Biochemist: The target is a winged helix-turn-helix domain-containing protein from Chitinophaga: MERIIKTSYYDPEANEFYASHGRPRKVAPEVKKVYKCLYDNANKLISREAIMDNVFGKDNHDINKLYVYISRIRRIIKDHFGSRIHNVRGKGYKLIVPVT

The starting nanobody, numbered sequentially, is: QVQLQESGGGLVQPGGSLRLSCSASGSVSGIFIMGWYRQALGKQRELVANINIDGEAYYIDSVKGRFTISRDNAKNMVYLQMNSLKPEDTAVYFCNAVQASVTVRRLVLRYWGQGTQVTVSS

The predicted pose of the binder on its target:
């Protein structure tokens, strides 16, 4: 019997995460904004400051919130077919997603 | 590539029923989710129902008990039986397929049909 592959996945157009049976996952709006920001810059380095500008606004940086949200995203995407967040020491983050 | 073709849309009175069909053709190996989304005029596209290869289905709350999704894995078909239709169900309905790539490990691809119009009005 052929093995059937099932995985959780992400829809970038709706900014929605799905479980492997197709149920939308509950994810906090700001966590989704951080992920969308990383996803729009997939496979490229983006600075922590640029992420916070996008998600929190230039006058509302909160690095501790960003670290919490990154940690939550790592748990969410751990089974997304190899997607991962790479911390580039001293520079920022890079979301690695598979390409064709 | 996967091509999706919808059929079964139309005009129906409130309380009526329609059955949508969608066929997947082309390189269909690895499709593990098929589903239906809808987009009403002036609104964002929203999920209606998804079904996995094992037949486990998910429905949004507004259609539970009225809509039933089913699939024929051998024919790569998905169906949406829509009963007790309401004017707020009026939208373009899109078939969607989610595929695990057989050639690029760790790649998930999504495909969309062109859509079929469902109009519920008296």
């Amino acid at each position: 019997m052929e093995r059937i592959i099932k995985t959780s996945y992400y829809d970038p157009e709706a900014n929605e995460f799905y479980a492997s049976h197709g149920r939308p996952r509950k994810v906090a709006p700001e966590v989704k904004k951080v992920y969308k920001c990383l996803y729009d810059n997939a496979n490229k380095l983006i600075s922590r400051e640029a992420i916070m500008d996008n998600v929190f606004g230039k006058d509302n940086h909160d690095i501790n919130k960003l670290y919490v949200y990154i940690s939550r995203i790592r748990r969410i995407i751990k089974d997304h077919f190899g997607s991962r967040i790479h911390n580039v020491r001293g520079k920022g983050y890079k979301l690695i997603v598979p390409v064709t | 590539q996967v091509q999706l073709q919808e059929s079964g849309g139309g005009l129906v009175q409130p309380g009526g029923s329609l059955r949508l069909s969608c066929s997947a053709s082309g390189s269909v190996s690895g499709i593990f989710i098929m589903g239906w989304y809808r987009q009403a005029l002036g609104k964002q596209r929203e999920l209606v129902a998804n079904i996995n290869i094992d037949g486990e289905a998910y429905y949004i709350d507004s259609v539970k008990g009225r809509f039933t999704i089913s699939r024929d894995n051998a024919k790569n078909m998905v169906y949406l039986q829509m009963n007790s239709l309401k004017p707020e169900d009026t939208a373009v309905y899109f078939c969607n397929a989610v595929q695990a790539s057989v050639t690029v490990r760790r790649l998930v691809l999504r495909y969309w049909g062109q859509g079929t119009q469902v109009t519920v009005s008296s």

Structural biologist: All structures and binding effects here are predicted by computation, not measured in a laboratory.

Biochemist: What happens with F32→L in the binder's CDR1 and V104→I in CDR3?

Structural biologist: The variant scores far below the starting design, which remains the parent. There, F32 rests against target K6, T7 and Y9, while V104 only grazes target V99. The variant has no reliable placement; losing the aromatic ring is a plausible cause, but neither substitution is tested alone.

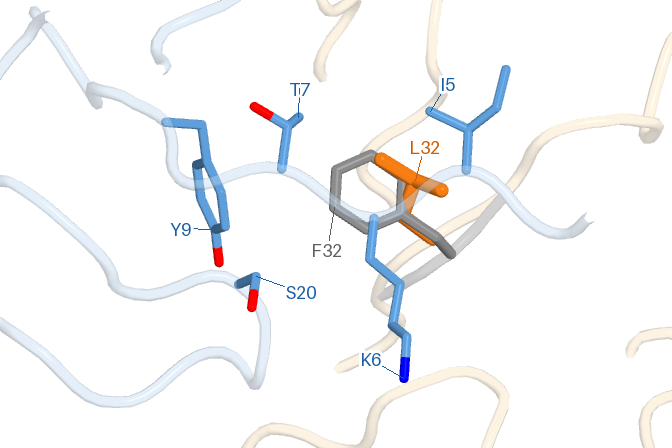
F32→L overlaid on the parent's pose near target K6, T7 and Y9, with the old side chain gray, the new one orange and target residues blue. Only one of the repeated predictions is pictured each time, with dashes for its possible hydrogen bonds; the description keeps to bonds found in a majority of the models.

Biochemist: And D54→E in CDR2 with L107→S in CDR3?

Structural biologist: This variant is predicted to bind more tightly and becomes the parent. E54 keeps the salt bridge to target K6. Where L107 lay against target P98 and T100, serine skims Y10, Y35, Y39, H80 and F81. The whole binder shifts: its N52 gains a hydrogen bond to the target's S20 backbone and its E56 pairs with K6, although its Y37 loses a hydrogen bond to target Y18. The gain may reflect this repositioning.

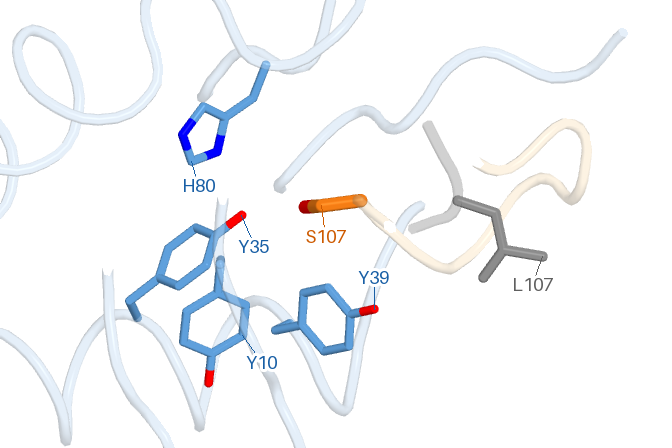
L107→S near target Y10, Y35, Y39 and H80, with the earlier binder overlaid on the variant's pose.

Biochemist: What about F32→L with N50→F in CDR2?

Structural biologist: The calculation strongly disfavors the pair. In the parent, F32 contacts target I5, T7, Y9 and F81, and N50 hydrogen-bonds to the backbone of target G22. The variant's binding mode is uncertain. Phenylalanine cannot supply that side-chain bond, but F32→L could also be responsible.

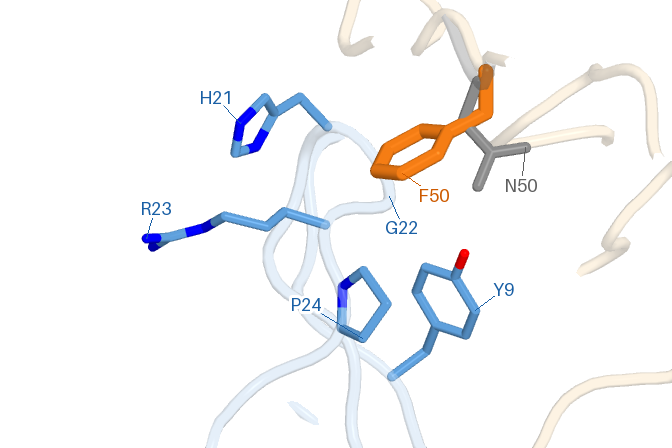
N50→F overlaid on the parent's pose near target H21, G22 and R23.

Biochemist: How does N52→Y in CDR2 fare?

Structural biologist: It is predicted to be highly deleterious. N52 bonds to the target's S20 backbone and lies against H21, whereas the tyrosine variant finds no dependable pose. A small amide probably fits beside this loop where a bulky ring cannot.

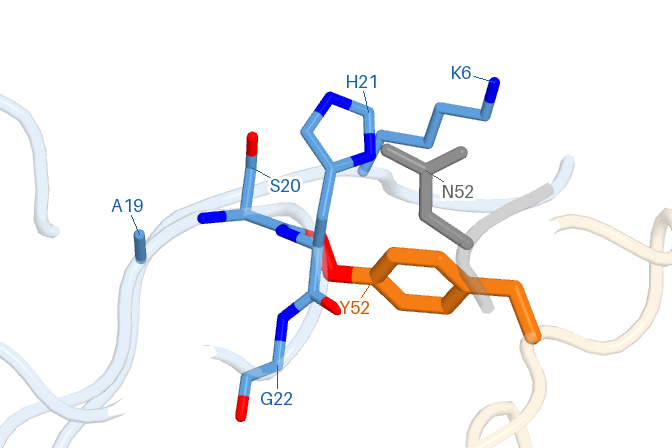
N52→Y beside target S20, H21 and G22.

Biochemist: What of G30→L in CDR1 with V104→E?

Structural biologist: Together they are predicted to be neutral, so the parent stays. Leucine turns a glancing contact with target I5 into packing, and its backbone bonds to target E2. Glutamate gives up valine's packing on target V99, only brushing it and P98. These changes may cancel, or both may matter little.

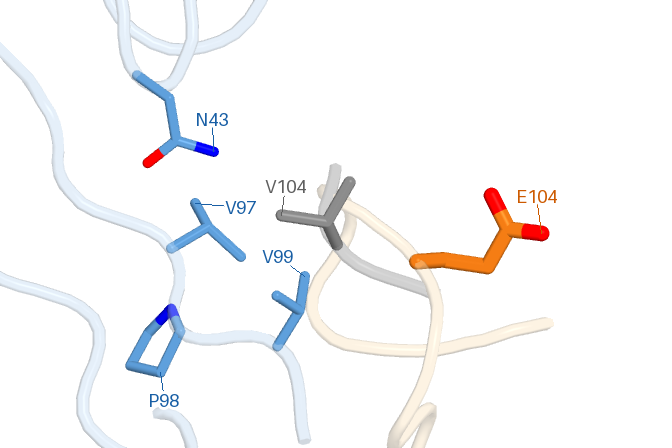
V104→E near target N43, P98 and V99.

Biochemist: And Y58→N in CDR2?

Structural biologist: This variant is predicted to bind far more weakly. Y58 lies against target R23 and P24, and with asparagine no convincing complex emerges. Proline and arginine both pair well with aromatic faces, which a short amide probably cannot replace.

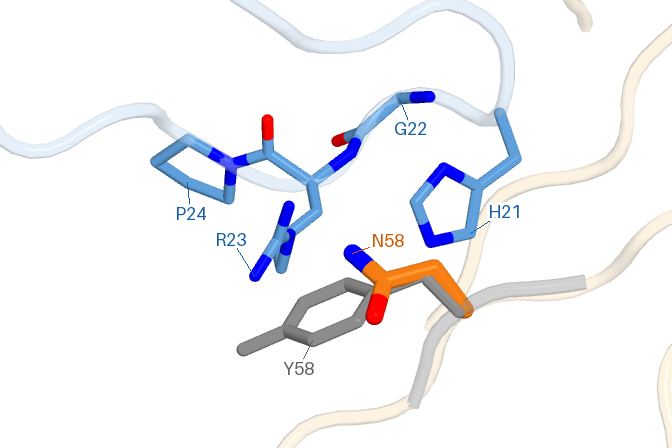
Y58→N overlaid on the parent's pose near target R23 and P24.

Biochemist: What do A100→R and V104→G do in CDR3?

Structural biologist: The calculation favors them, and both are carried forward. Alanine contacts target F81, while the longer arginine also reaches target I5 and T100. Glycine trades packing on target V99 for a backbone hydrogen bond to target N43, perhaps because it lets the loop bend more freely. Their separate contributions are unresolved.

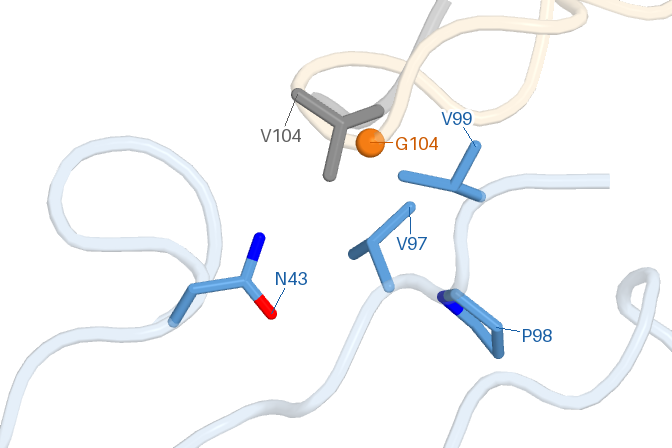
V104→G near target N43 and V99.

Biochemist: How about R100→V with T103→W, also in CDR3?

Structural biologist: The variant scores below the parent. Valine retains target I5 and F81 but loses target T100. Threonine lightly touches target P98 and V99, while tryptophan finds no lasting partner. Binder R106 and S107 also lose their contacts with target Y39, which may outweigh new packing on target F81 and Y9.

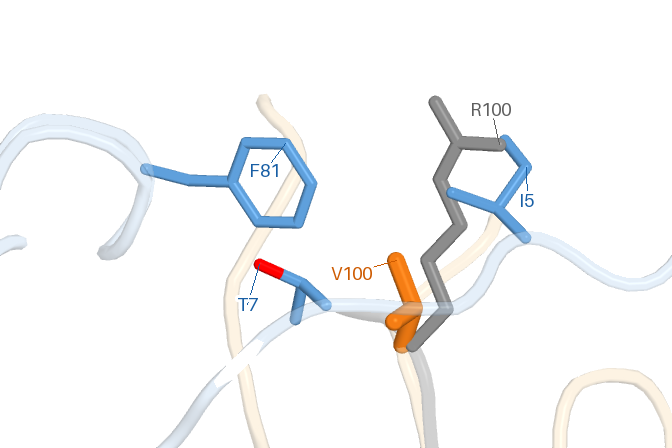
R100→V near target I5, T7 and F81, with the parent overlaid on the variant's pose.

Biochemist: And R105→M in the same loop?

Structural biologist: It is predicted to be deleterious. Methionine settles against target A42 and V97, which arginine only skims, and other CDR3 contacts form. However, binder R106 and S107 again let go of target Y39, and F32 loses target I5. The local gain seems to come at the expense of contacts elsewhere.

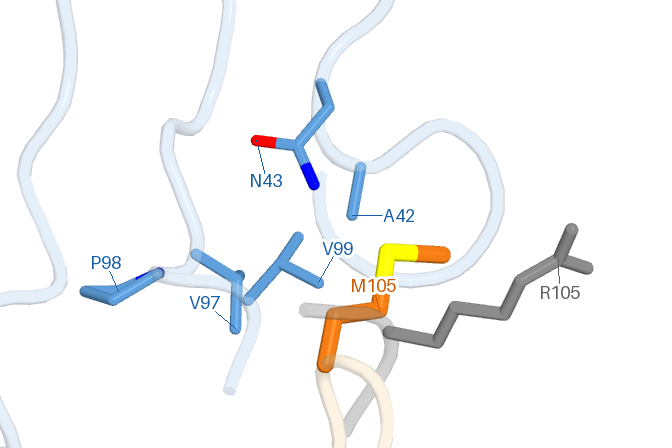
R105→M near target A42 and V97.

Biochemist: What does S29→H do in CDR1?

Structural biologist: It scores level with the parent and is not kept. Serine hydrogen-bonds to target E2, while histidine makes no persistent contact. That bond, near the target's N-terminus, appears dispensable.

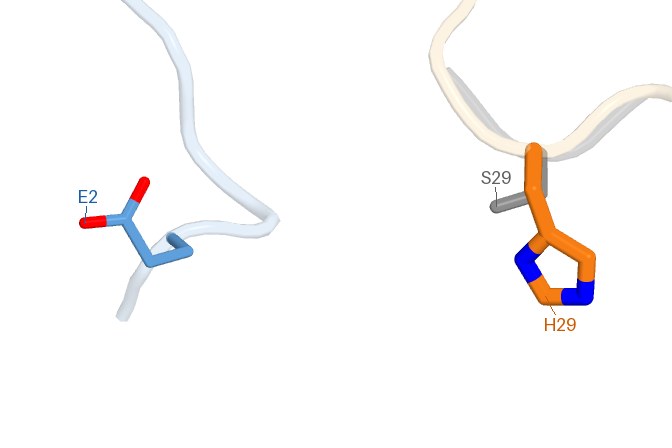
S29→H near target E2.

Biochemist: What about A57→E in CDR2 with V98→P in CDR3?

Structural biologist: The pair is heavily disfavored by the calculation. A57 only grazes target H21, while V98 sits against target Y9; the variant cannot be placed with confidence. Proline removes a backbone hydrogen-bond donor and might distort the base of CDR3, though the added charge could contribute too.

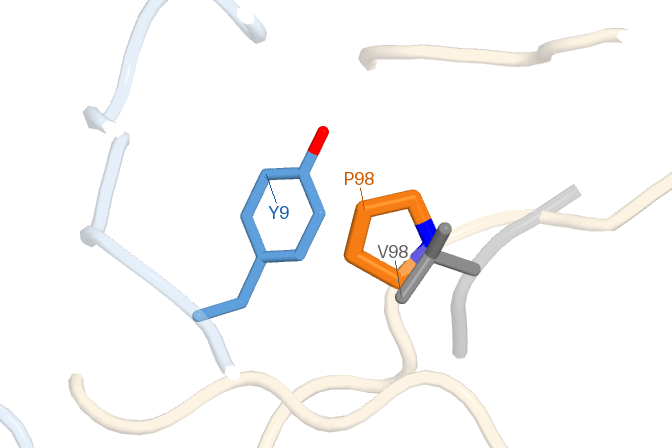
V98→P beside target Y9.

Biochemist: And I53→V in CDR2?

Structural biologist: It is predicted to be neutral, and isoleucine stays. Both branched side chains contact target I4, so the extra carbon seems to add little.

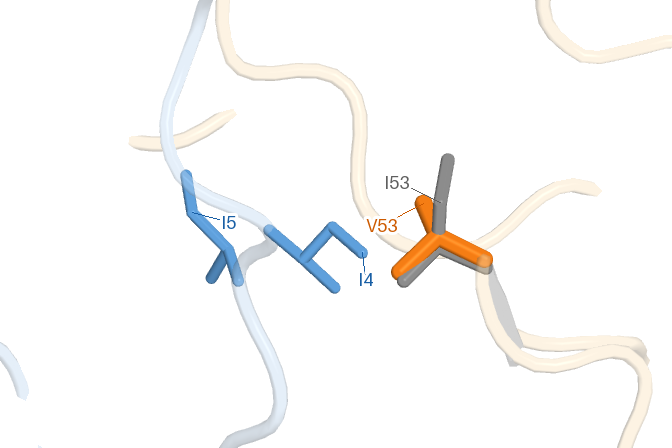
I53→V near target I4 and I5.

Biochemist: How do V102→L and G104→L fare in CDR3?

Structural biologist: This variant is predicted to bind more weakly. L102 packs against target T100, which valine merely brushes. L104 gains target V99 but forfeits glycine's backbone bond to target N43, and binder F32 loses target I5. New hydrogen bonds to target Y39 and Y10 also appear, so the contacts do not clearly explain the decline.

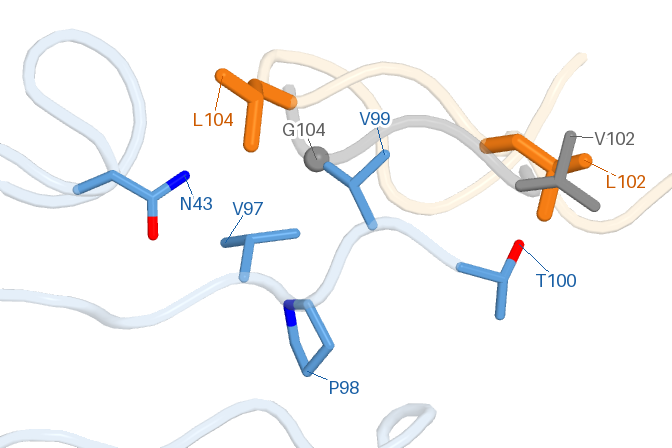
V102→L and G104→L near target N43, V99 and T100.

Biochemist: What happens with S107→I?

Structural biologist: It is predicted to be beneficial, giving a new parent. Isoleucine keeps serine's backbone bond to target Y39 and adds packing against Y39, H80, F81, S83 and V97. Binder V108 also gains contact with F81. A hydrophobic side chain apparently fills a largely nonpolar site that serine leaves open.

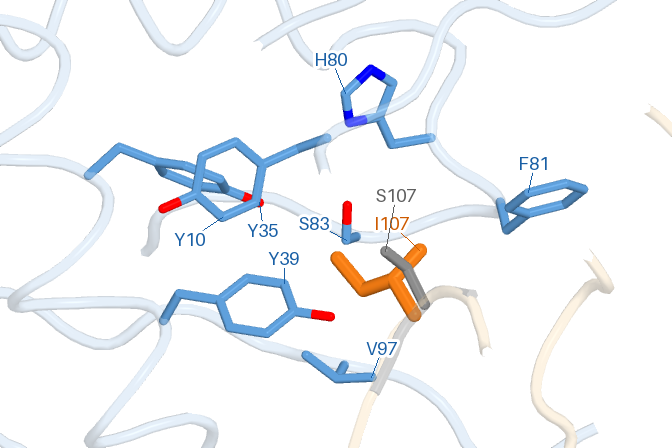
S107→I among target Y39, H80, F81, S83 and V97.

Biochemist: And F32→G with G104→D?

Structural biologist: The variant scores far below the parent and has no trustworthy pose. Glycine removes the ring that lies against target T7, Y9 and F81, while aspartate adds charge and restricts the backbone that bonds to target N43. Every variant lacking F32 fares badly, which implicates the ring, but each carries a second substitution.

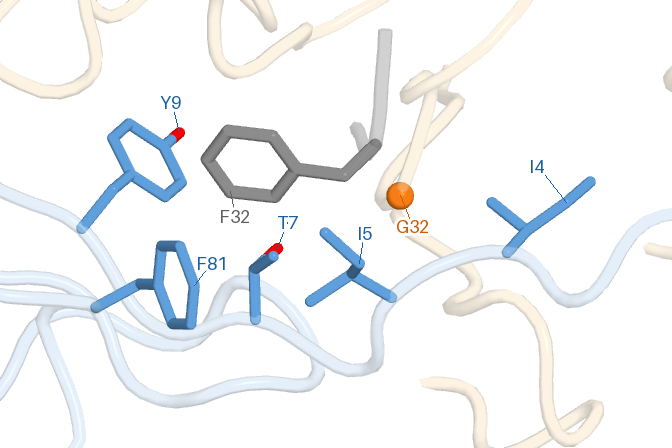
F32→G near target T7, Y9 and F81.

Biochemist: What about E54→D with I107→L?

Structural biologist: The calculation is indifferent, so the parent stands. By now E54 only brushes target K6, and aspartate makes similarly light contact with I4 and K6. Leucine keeps the Y39 backbone bond and all of isoleucine's packing partners except H80. Both residues match the starting design, suggesting that leucine itself is no liability and that its surroundings matter.

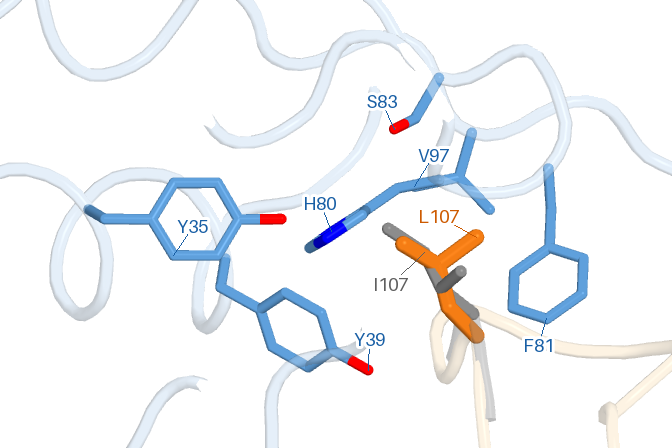
I107→L among target Y39, H80, F81 and V97.

Biochemist: Which design comes out best overall?

Structural biologist: The one carrying D54→E, A100→R, V104→G and L107→I relative to the start. It is predicted to bind much more tightly, with a confidently modelled interface: QVQLQESGGGLVQPGGSLRLSCSASGSVSGIFIMGWYRQALGKQRELVANINIEGEAYYIDSVKGRFTISRDNAKNMVYLQMNSLKPEDTAVYFCNAVQRSVTGRRIVLRYWGQGTQVTVSS

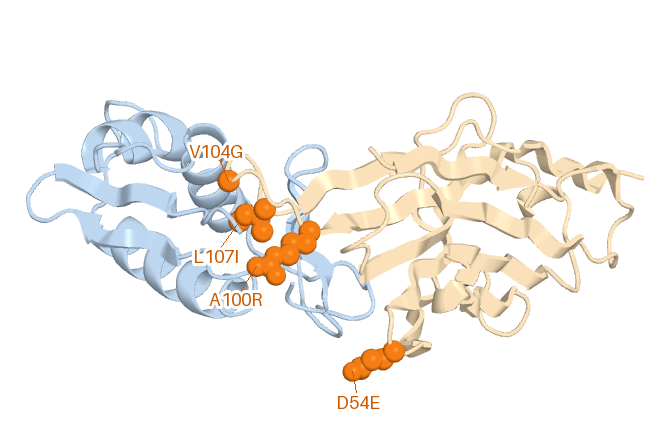
The final complex, with the target pale blue, the binder pale orange and side chains that differ from the start as orange spheres.

Biochemist: What does this target want from a binder?

Structural biologist: Along the target's S20 to P24 loop, the predictions favor a small hydrogen-bonding side chain at binder position 52 and an aromatic ring at 58. In CDR3 they favor isoleucine or leucine at 107, against target Y39, F81 and V97, with its backbone bonded to Y39. Single substitutions support all three positions.

Paired substitutions suggest, less firmly, keeping F32 and V98 against target Y9, N50 at target G22, R100 on target F81 and G104 beside target N43. Binder E56 and R110 form salt bridges with target K6 and D11 in the final model, but neither is varied. Positions 29 and 53 tolerate the changes tried.

The predictions argue against bulk at 52, losing the ring at 58 and probably 32, and possibly proline at 98. They also disfavor extra hydrophobic packing around 102 to 105 when it displaces existing contacts.